# Editing a nanobody against a Deinococcus DUF4326 protein

The target is a DUF4326 domain-containing protein from Deinococcus.

Target sequence: MTHRLLGTVEIGNVRTLVKERGKTYVYVGRGRAPDGLEHAHLGNPFVVGAGYAQGEAAAAFLPWLRTEYRRGAVIRRTLEDLARRVRAGEHLVLVCWCAPRPCHAEHLRSAVLGLAAQD

Starting nanobody, numbered sequentially along the chain: QVQLVESGGGLVQAGGSLRLSCAASGSLFDIAARGWYRQAPGKQRELVAAILGPDALMYADSVKGRFTISRDNAKNTVYLQMNSLKPGDTAVYYCNLIRRRRYGFAYYWGQGTQVTVSS

Folding the sequences together gives this model.
Amino acid sequence: MTHRLLGTVEIGNVRTLVKERGKTYVYVGRGRAPDGLEHAHLGNPFVVGAGYAQGEAAAAFLPWLRTEYRRGAVIRRTLEDLARRVRAGEHLVLVCWCAPRPCHAEHLRSAVLGLAAQD
Amino acid sequence: QVQLVESGGGLVQAGGSLRLSCAASGSLFDIAARGWYRQAPGKQRELVAAILGPDALMYADSVKGRFTISRDNAKNTVYLQMNSLKPGDTAVYYCNLIRRRRYGFAYYWGQGTQVTVSS
Repeated sequence: MTHRLLGTVEIGNVRTLVKERGKTYVYVGRGRAPDGLEHAHLGNPFVVGAGYAQGEAAAAFLPWLRTEYRRGAVIRRTLEDLARRVRAGEHLVLVCWCAPRPCHAEHLRSAVLGLAAQD
Repeated sequence: QVQLVESGGGLVQAGGSLRLSCAASGSLFDIAARGWYRQAPGKQRELVAAILGPDALMYADSVKGRFTISRDNAKNTVYLQMNSLKPGDTAVYYCNLIRRRRYGFAYYWGQGTQVTVSS
């Protein structure tokens, strides 16, 4: 057990969100951020109904995200910033429209937590 | 801003092969994905194959091992090599290009090319 108090990463849905003190809400969907939420610009390019069945859009997001991260793109810098905030003890809620259904936000949560666990 | 032109469709006997081409022109920057989709009569459009970012590939289960997506960056062209064709592969095939934008994505589609597989 380390003495360092890491923050957390949760997933919220815009439609059911109840904001709590001490948590930071970050929009990870496409389009403009609702309710003035901080926008991460981490939306999923793969859209259900435009050739992807339910769940396939979320599945396609992971290999795409990995490729963008390796390129050192804006997405990499954004994920690293979120990870630094978690390392500093911030409690993040990644907000989308799809949870609890399969959602690209789950891949983002895993990526941020993985990066935050690194030195 | 982006124009996509498909070619290479036609009539082929079951077991045969076709190669589809999709030439792109216009504003070809910040590309998130390029791919092939198809729509058979009475069915929803479905993904066939995609190049996700610079180097990740995705295929529909129904075409794995038979179809290969590839690209020629000098010609801004994406190809779909279709081998061991079955009557169930009969559809209009559309190429697609997705560009990244600040708050989302722009989606571009070709006009489609008919593939008909006779028994």

Every structure here is a computer model, and every effect on binding is predicted from those models rather than measured.

## Step 1: Y107->R

The starting nanobody is the first template, the best design so far, on which edits are made. Its CDR3 residue Y107 hydrogen-bonds to the backbone of target P45 and rests against target V47.

With arginine, the modelled interaction gets weaker, and the edit is dropped. The variant cannot be placed reliably on the target, so its contacts are unknown. Arginine may be a poor substitute for the ring in this particular setting.

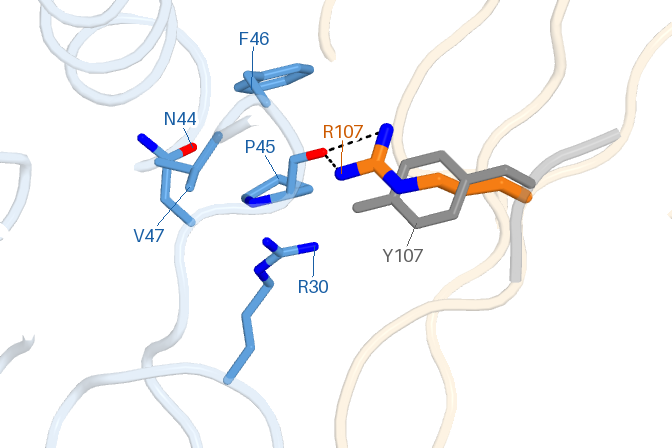
Binder Y107->R near target R30, P45 and V47, with the old side chain gray, the new one orange and target residues blue. Throughout, dashed lines are the polar contacts of just the one model drawn; the discussion ignores those that don't recur across predictions.

## Step 2: I98->K

In CDR3, I98 lies against the aromatic ring of target F46.

The lysine variant underperforms badly in silico, and the template keeps I98. No dependable binding geometry emerges. A likely cause is the cost of drawing a charged amine out of water into a hydrophobic contact.

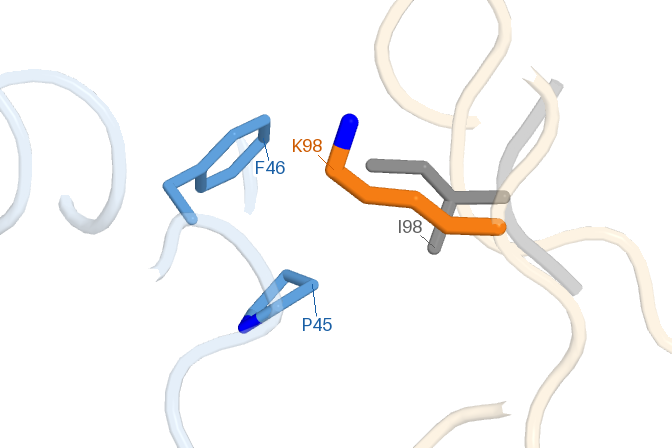
Binder I98->K beside target P45 and F46.

## Step 3: P54->N + F105->R + Y107->D

In CDR2, P54 touches target T67 and R71. In CDR3, F105 contacts target R30, G43, N44, P45 and W64, while Y107 meets target P45 and V47.

The modelled interaction becomes far weaker, and none of the edits is kept. The structure of this complex is uncertain. Trading two aromatic rings for charges plausibly strips away packing, but the loss of proline could also contribute.

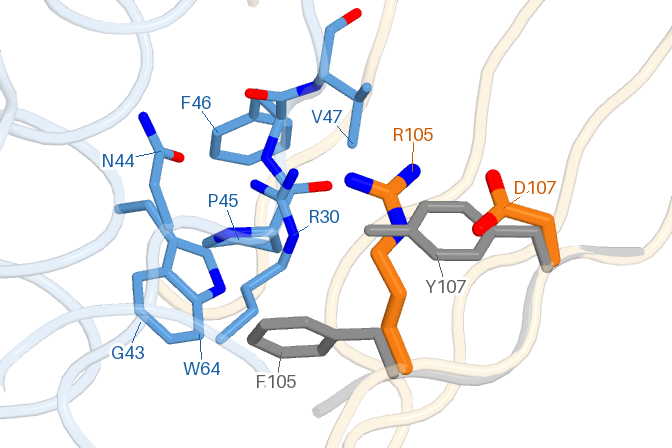
Binder F105->R + Y107->D, laid onto the earlier design's pose, with target R30, P45, V47 and W64.

## Step 4: A56->M + R100->K + R102->K

A56 in CDR2 only grazes target P63 and T67. In CDR3, R100 hydrogen-bonds to the backbone of target H41 and leans on target I75, while R102 bonds to the same histidine through its own backbone.

This combination underperforms in silico and is set aside. Its contacts cannot be assigned with confidence. Lysine preserves arginine's charge but has less reach and hydrogen-bonding capacity, and methionine might crowd the target helix. Either could be responsible.

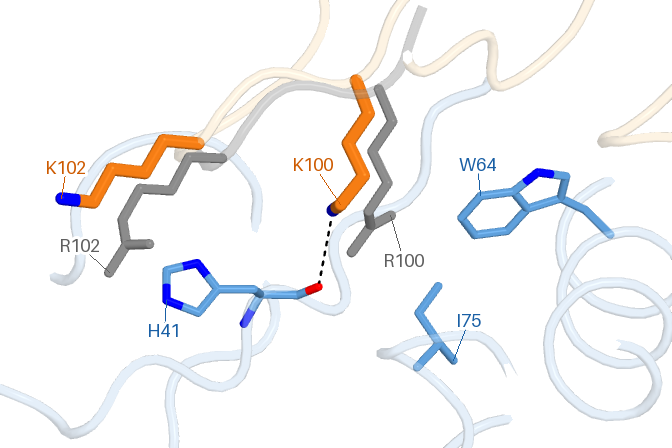
Binder R100->K + R102->K with target H41, W64 and I75.

## Step 5: A32->S

The CDR1 residue A32 sits against target W64 and hydrogen-bonds to it through the binder backbone.

The modelled interaction gets stronger, and S32 enters the template. Serine retains alanine's contacts, and binder A56 now settles against target P63. A small polar group evidently fits here, although the contacts do not clearly explain the gain.

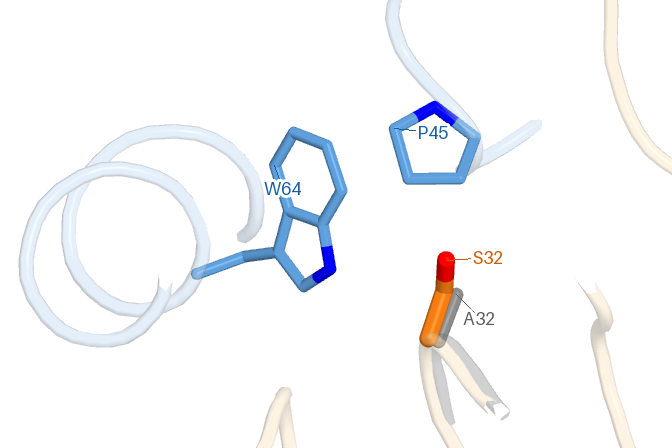
Binder A32->S beside target P45 and W64.

## Step 6: S32->E + A33->N + M58->W

In CDR1, S32 contacts target W64 and A33 touches target F46. M58 in CDR2 rests on target A60.

The template outperforms this variant in silico and is retained. Binder N33 still meets target F46, and binder W58 covers target A60 and P63. However, binder E32 lies near the similarly charged target E68, and the salt bridge from binder D55 to target R70 disappears. Repulsion is a reasonable suspect, though no edit is tested alone.

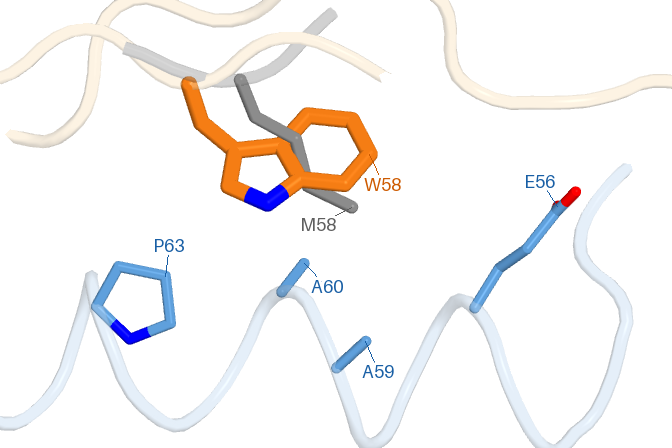
Binder M58->W with target E56, A59, A60 and P63.

## Step 7: L52->G

L52 in CDR2 nestles among target F46, A60, P63 and W64, and its backbone hydrogen-bonds to target T67.

Glycine weakens the modelled interaction, so leucine stays. G52 makes only glancing contact with target W64, the binder shifts, and its framework residue Y37 loses hold of target G51 and Y52. Leucine probably steadies the interface by filling this hydrophobic patch.

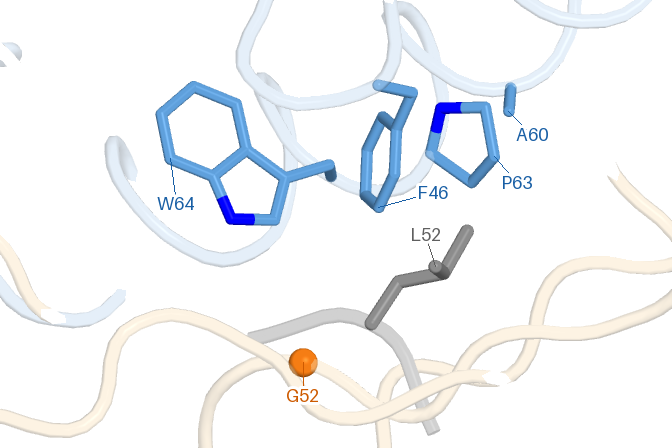
Binder L52->G among target F46, A60, P63 and W64.

## Step 8: M58->R

Binder M58 lays its flexible, nonpolar side chain against A60 in a target helix.

In silico, the arginine variant underperforms, leaving the template unchanged. R58 touches target A59 and A60. Elsewhere, binder S32 trades its packing and backbone bond with target W64 for a side-chain hydrogen bond, and binder P54 parts from target R71. These rearrangements may be costly, and the alanines offer no partner for arginine's charge.

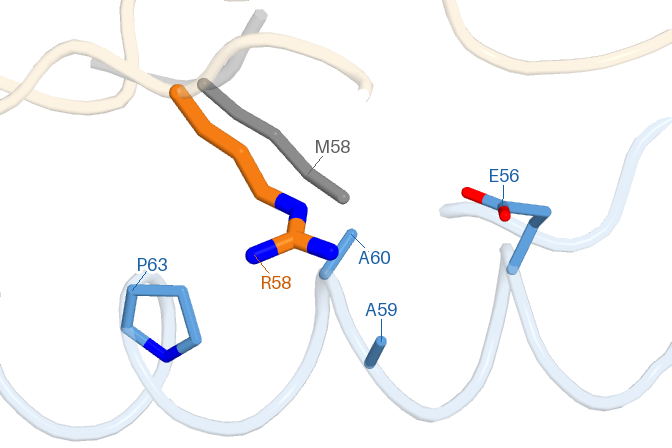
Binder M58->R with target E56, A59, A60 and P63.

## Step 9: L52->T + D55->N + F105->A

Binder L52 fills the patch around target F46 and W64, and its CDR2 neighbor D55 forms a salt bridge with target R70. Binder F105 covers target R30 and G43 through P45.

A much weaker modelled interaction results, and the edits are discarded. No trustworthy arrangement of the complex is found. Shrinking two hydrophobic side chains while neutralizing a salt-bridge partner probably removes too much at once.

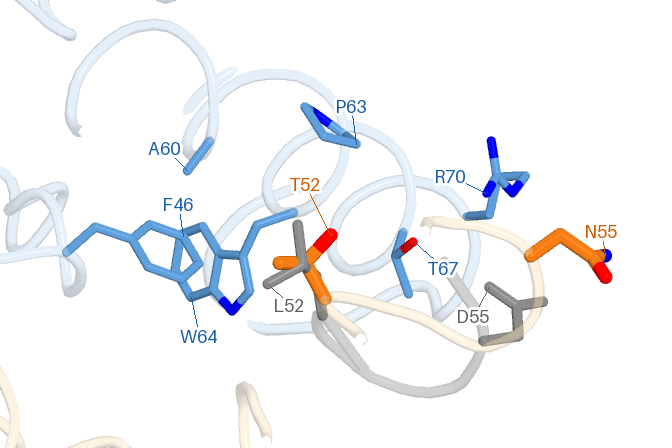
Binder L52->T + D55->N with target F46, W64, T67 and R70.

## Step 10: Y103->S + F105->W + Y107->F

In CDR3, Y103 pairs backbone to backbone with target G31 and also touches target R32, H39 and H41. Binder F105 lies over target R30 and G43 through P45. Binder Y107 contacts target P45 and V47, hydrogen-bonding to the proline's backbone.

The variant underperforms by a wide margin in silico, and the template stands. Its placement is too uncertain to reveal contacts. The lost ring at 103, added bulk at 105 and missing hydroxyl at 107 are all possible causes.

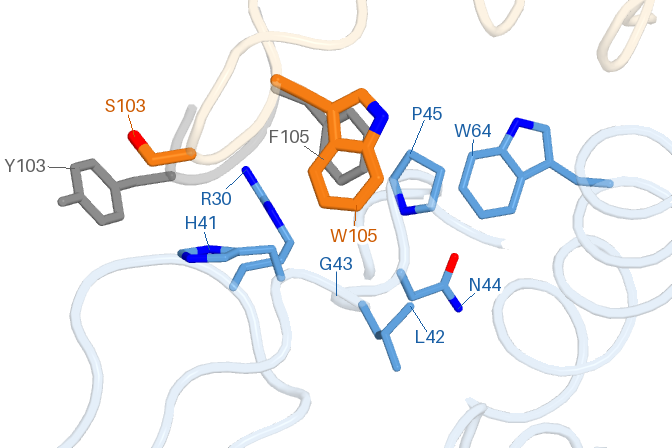
Binder Y103->S + F105->W with target R30, H41, P45 and W64.

## Step 11: Y107->R

The edit from step 1 is now made on the template carrying S32. Here binder Y107 touches target P45 and V47 and hydrogen-bonds to the P45 backbone.

The modelled interaction gets far stronger, and R107 joins the template. Arginine hydrogen-bonds to the backbones of target P45 and V47, despite lying near the positive target R30. The binder also repositions: its S32 side chain bonds to target W64 and E68, replacing the earlier W64 contacts, and its Y37 leaves target G51 and bonds to the backbone of target F46.

The gain may come from this whole new arrangement. Since the same edit underperforms in silico alongside A32, the serine hydroxyl probably helps support it. An edit's effect can depend on a residue in another loop.

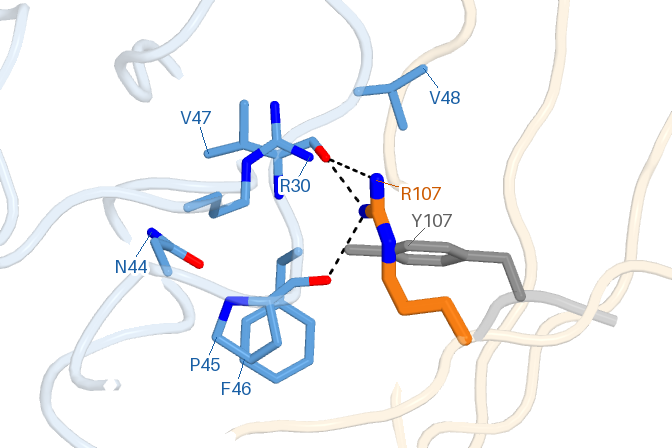
Binder Y107->R with target R30, P45, F46 and V47.

## Step 12: A33->F

A33 in CDR1 presents its methyl group to target F46.

Phenylalanine makes the modelled interaction much weaker, so alanine remains. The variant has no well-defined position on the target. There is probably too little room for a ring where a methyl group already makes contact.

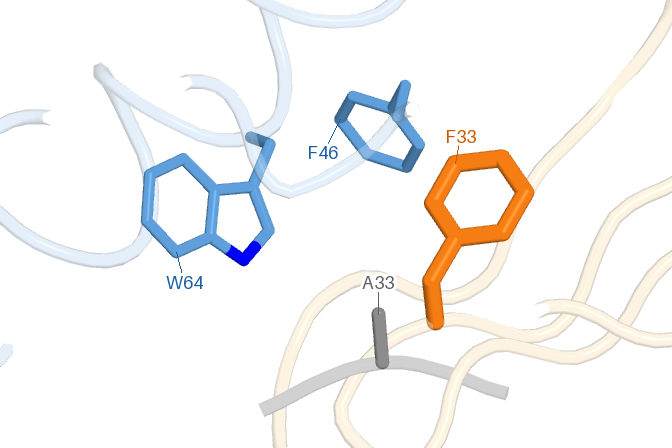
Binder A33->F beside target F46 and W64.

## Step 13: S32->N

The hydroxyl of binder S32 hydrogen-bonds to target W64 and E68.

Asparagine underperforms heavily in silico and is not adopted. Its contacts cannot be read reliably. Although an amide can both donate and accept hydrogen bonds, its greater size and different geometry may not suit the space that serine occupies.

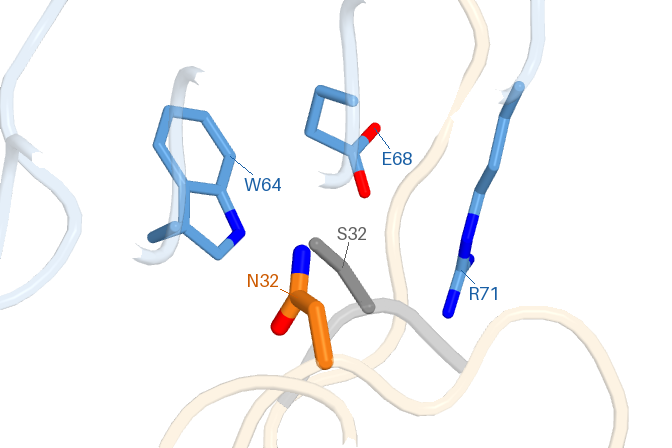
Binder S32->N with target W64, E68 and R71.

## Step 14: I31->Y

I31 in CDR1 hydrogen-bonds through its backbone to target R71.

The modelled interaction weakens sharply, and the template keeps isoleucine. Y31 lies against target R71, but the binder moves. New contacts form with target Y52 and T67, while binder S32 loses its bonds to target W64 and E68, and binder Y37 its bond to target F46. The added packing seems a poor exchange for that network.

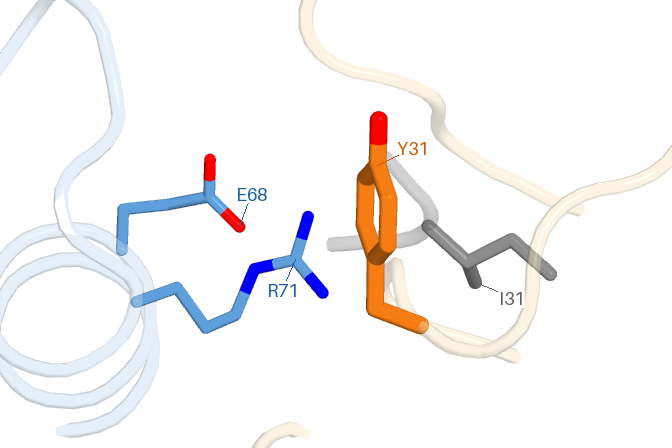
Binder I31->Y near target E68 and R71, with the old binder laid onto the new pose.

## Step 15: M58->F + F105->Y + R107->T

In the current template, M58 touches target E56 and A60, and F105 rests on target W64 and I75. Binder R107 bonds to the backbones of target P45 and V47, close to target R30.

This variant outperforms the template in silico, and all three edits carry forward. Binder F58 spreads across target E56, A59 and A60, although binder L52 loses touch with that last alanine. Binder Y105 lies against target W64 and E68 and hydrogen-bonds to the glutamate. Binder T107 only brushes target P45.

Broader packing, the new hydrogen bond and relief of repulsion near target R30 could each help, but their shares cannot be separated. The hydrogen bonds from R107 are evidently dispensable in this combination.

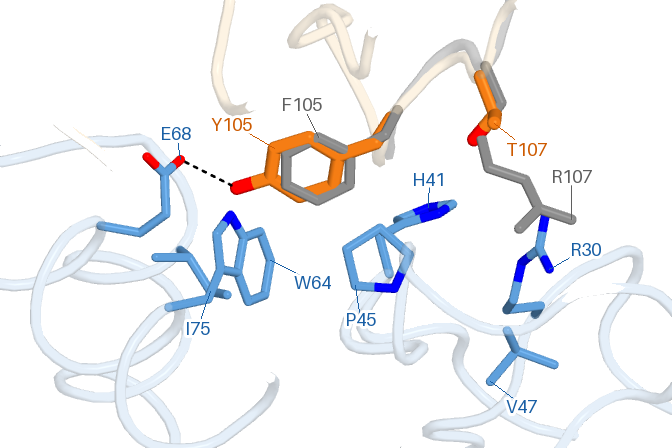
Binder F105->Y + R107->T with target R30, P45, W64 and E68.

## Step 16: I98->L

Binder I98 now sits against target P45 and F46.

The modelled interaction is essentially unchanged, and isoleucine stays in the template. L98 touches target P45 and W64, while binder I31 and P54 pick up contacts with target R71. Together with step 2, this suggests that hydrophobic character matters more here than exact branching.

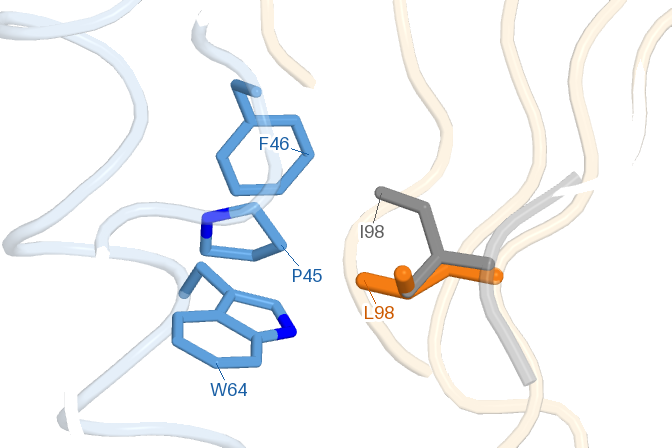
Binder I98->L with target P45, F46 and W64.

## Step 17: A33->F

The edit from step 12 is now made on the template carrying F58, Y105 and T107. Binder A33 still touches target F46.

The variant greatly underperforms in silico and is dropped. F33 reaches target F46 and W64, but the binder is displaced. Its framework residues Y37 and R45 leave target V48 for other partners, and Y37 loses its bond to the backbone of target F46. The ring probably acts as a wedge, consistent with step 12.

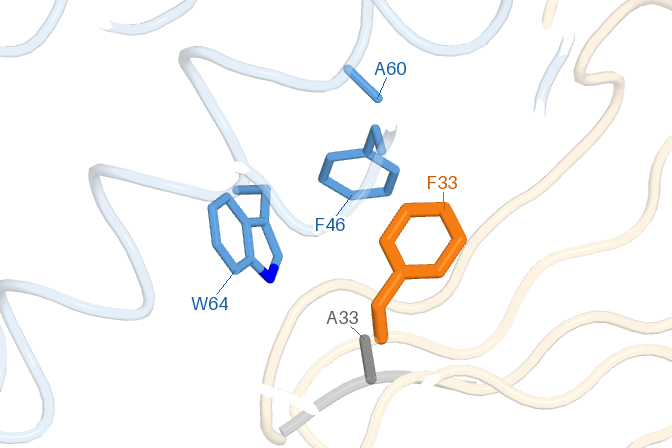
Binder A33->F with target F46, A60 and W64.

## The final design and what the target wants

The best design is the template from step 15, which carries A32->S + M58->F + F105->Y + Y107->T. It far outperforms the starting nanobody in silico, and its interface is predicted with confidence.

Final sequence: QVQLVESGGGLVQAGGSLRLSCAASGSLFDISARGWYRQAPGKQRELVAAILGPDALFYADSVKGRFTISRDNAKNTVYLQMNSLKPGDTAVYYCNLIRRRRYGYATYWGQGTQVTVSS

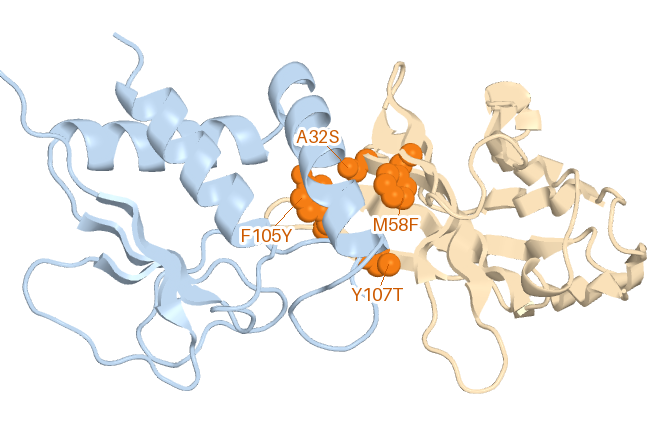
The whole final complex, with the target pale blue, the binder pale orange and the side chains that differ from the start as orange spheres.

The predictions favor a binder that covers target P45, F46, P63 and W64 with well-fitted nonpolar side chains. That means a small alanine at binder position 33, leucine at 52, and isoleucine or leucine at 98. Binder F58 extends the cover along the target helix at E56, A59 and A60, though it is tested only in combination. The framework takes part too: Y37 bonds to the backbone of target F46, L47 touches that residue, and Y37, R45 and W109 gather around target V48.

Beside this patch, the models favor polar partners for target E68. Binder S32 bonds to both target W64 and E68, binder Y105 adds a hydrogen bond to the glutamate, and binder R100 forms a salt bridge with it. Binder position 107 depends on context: arginine is favored only once S32 is present, and threonine serves alongside F58 and Y105.

The predictions disfavor a bulky ring at binder position 33, tyrosine at 31, asparagine at 32, glycine at 52, and positive charge at 58 or 98. An acidic residue facing target E68 is also suspect. Above all, they argue against added bulk that gains a local contact while pulling binder S32 or Y37 away from its hydrogen bonds.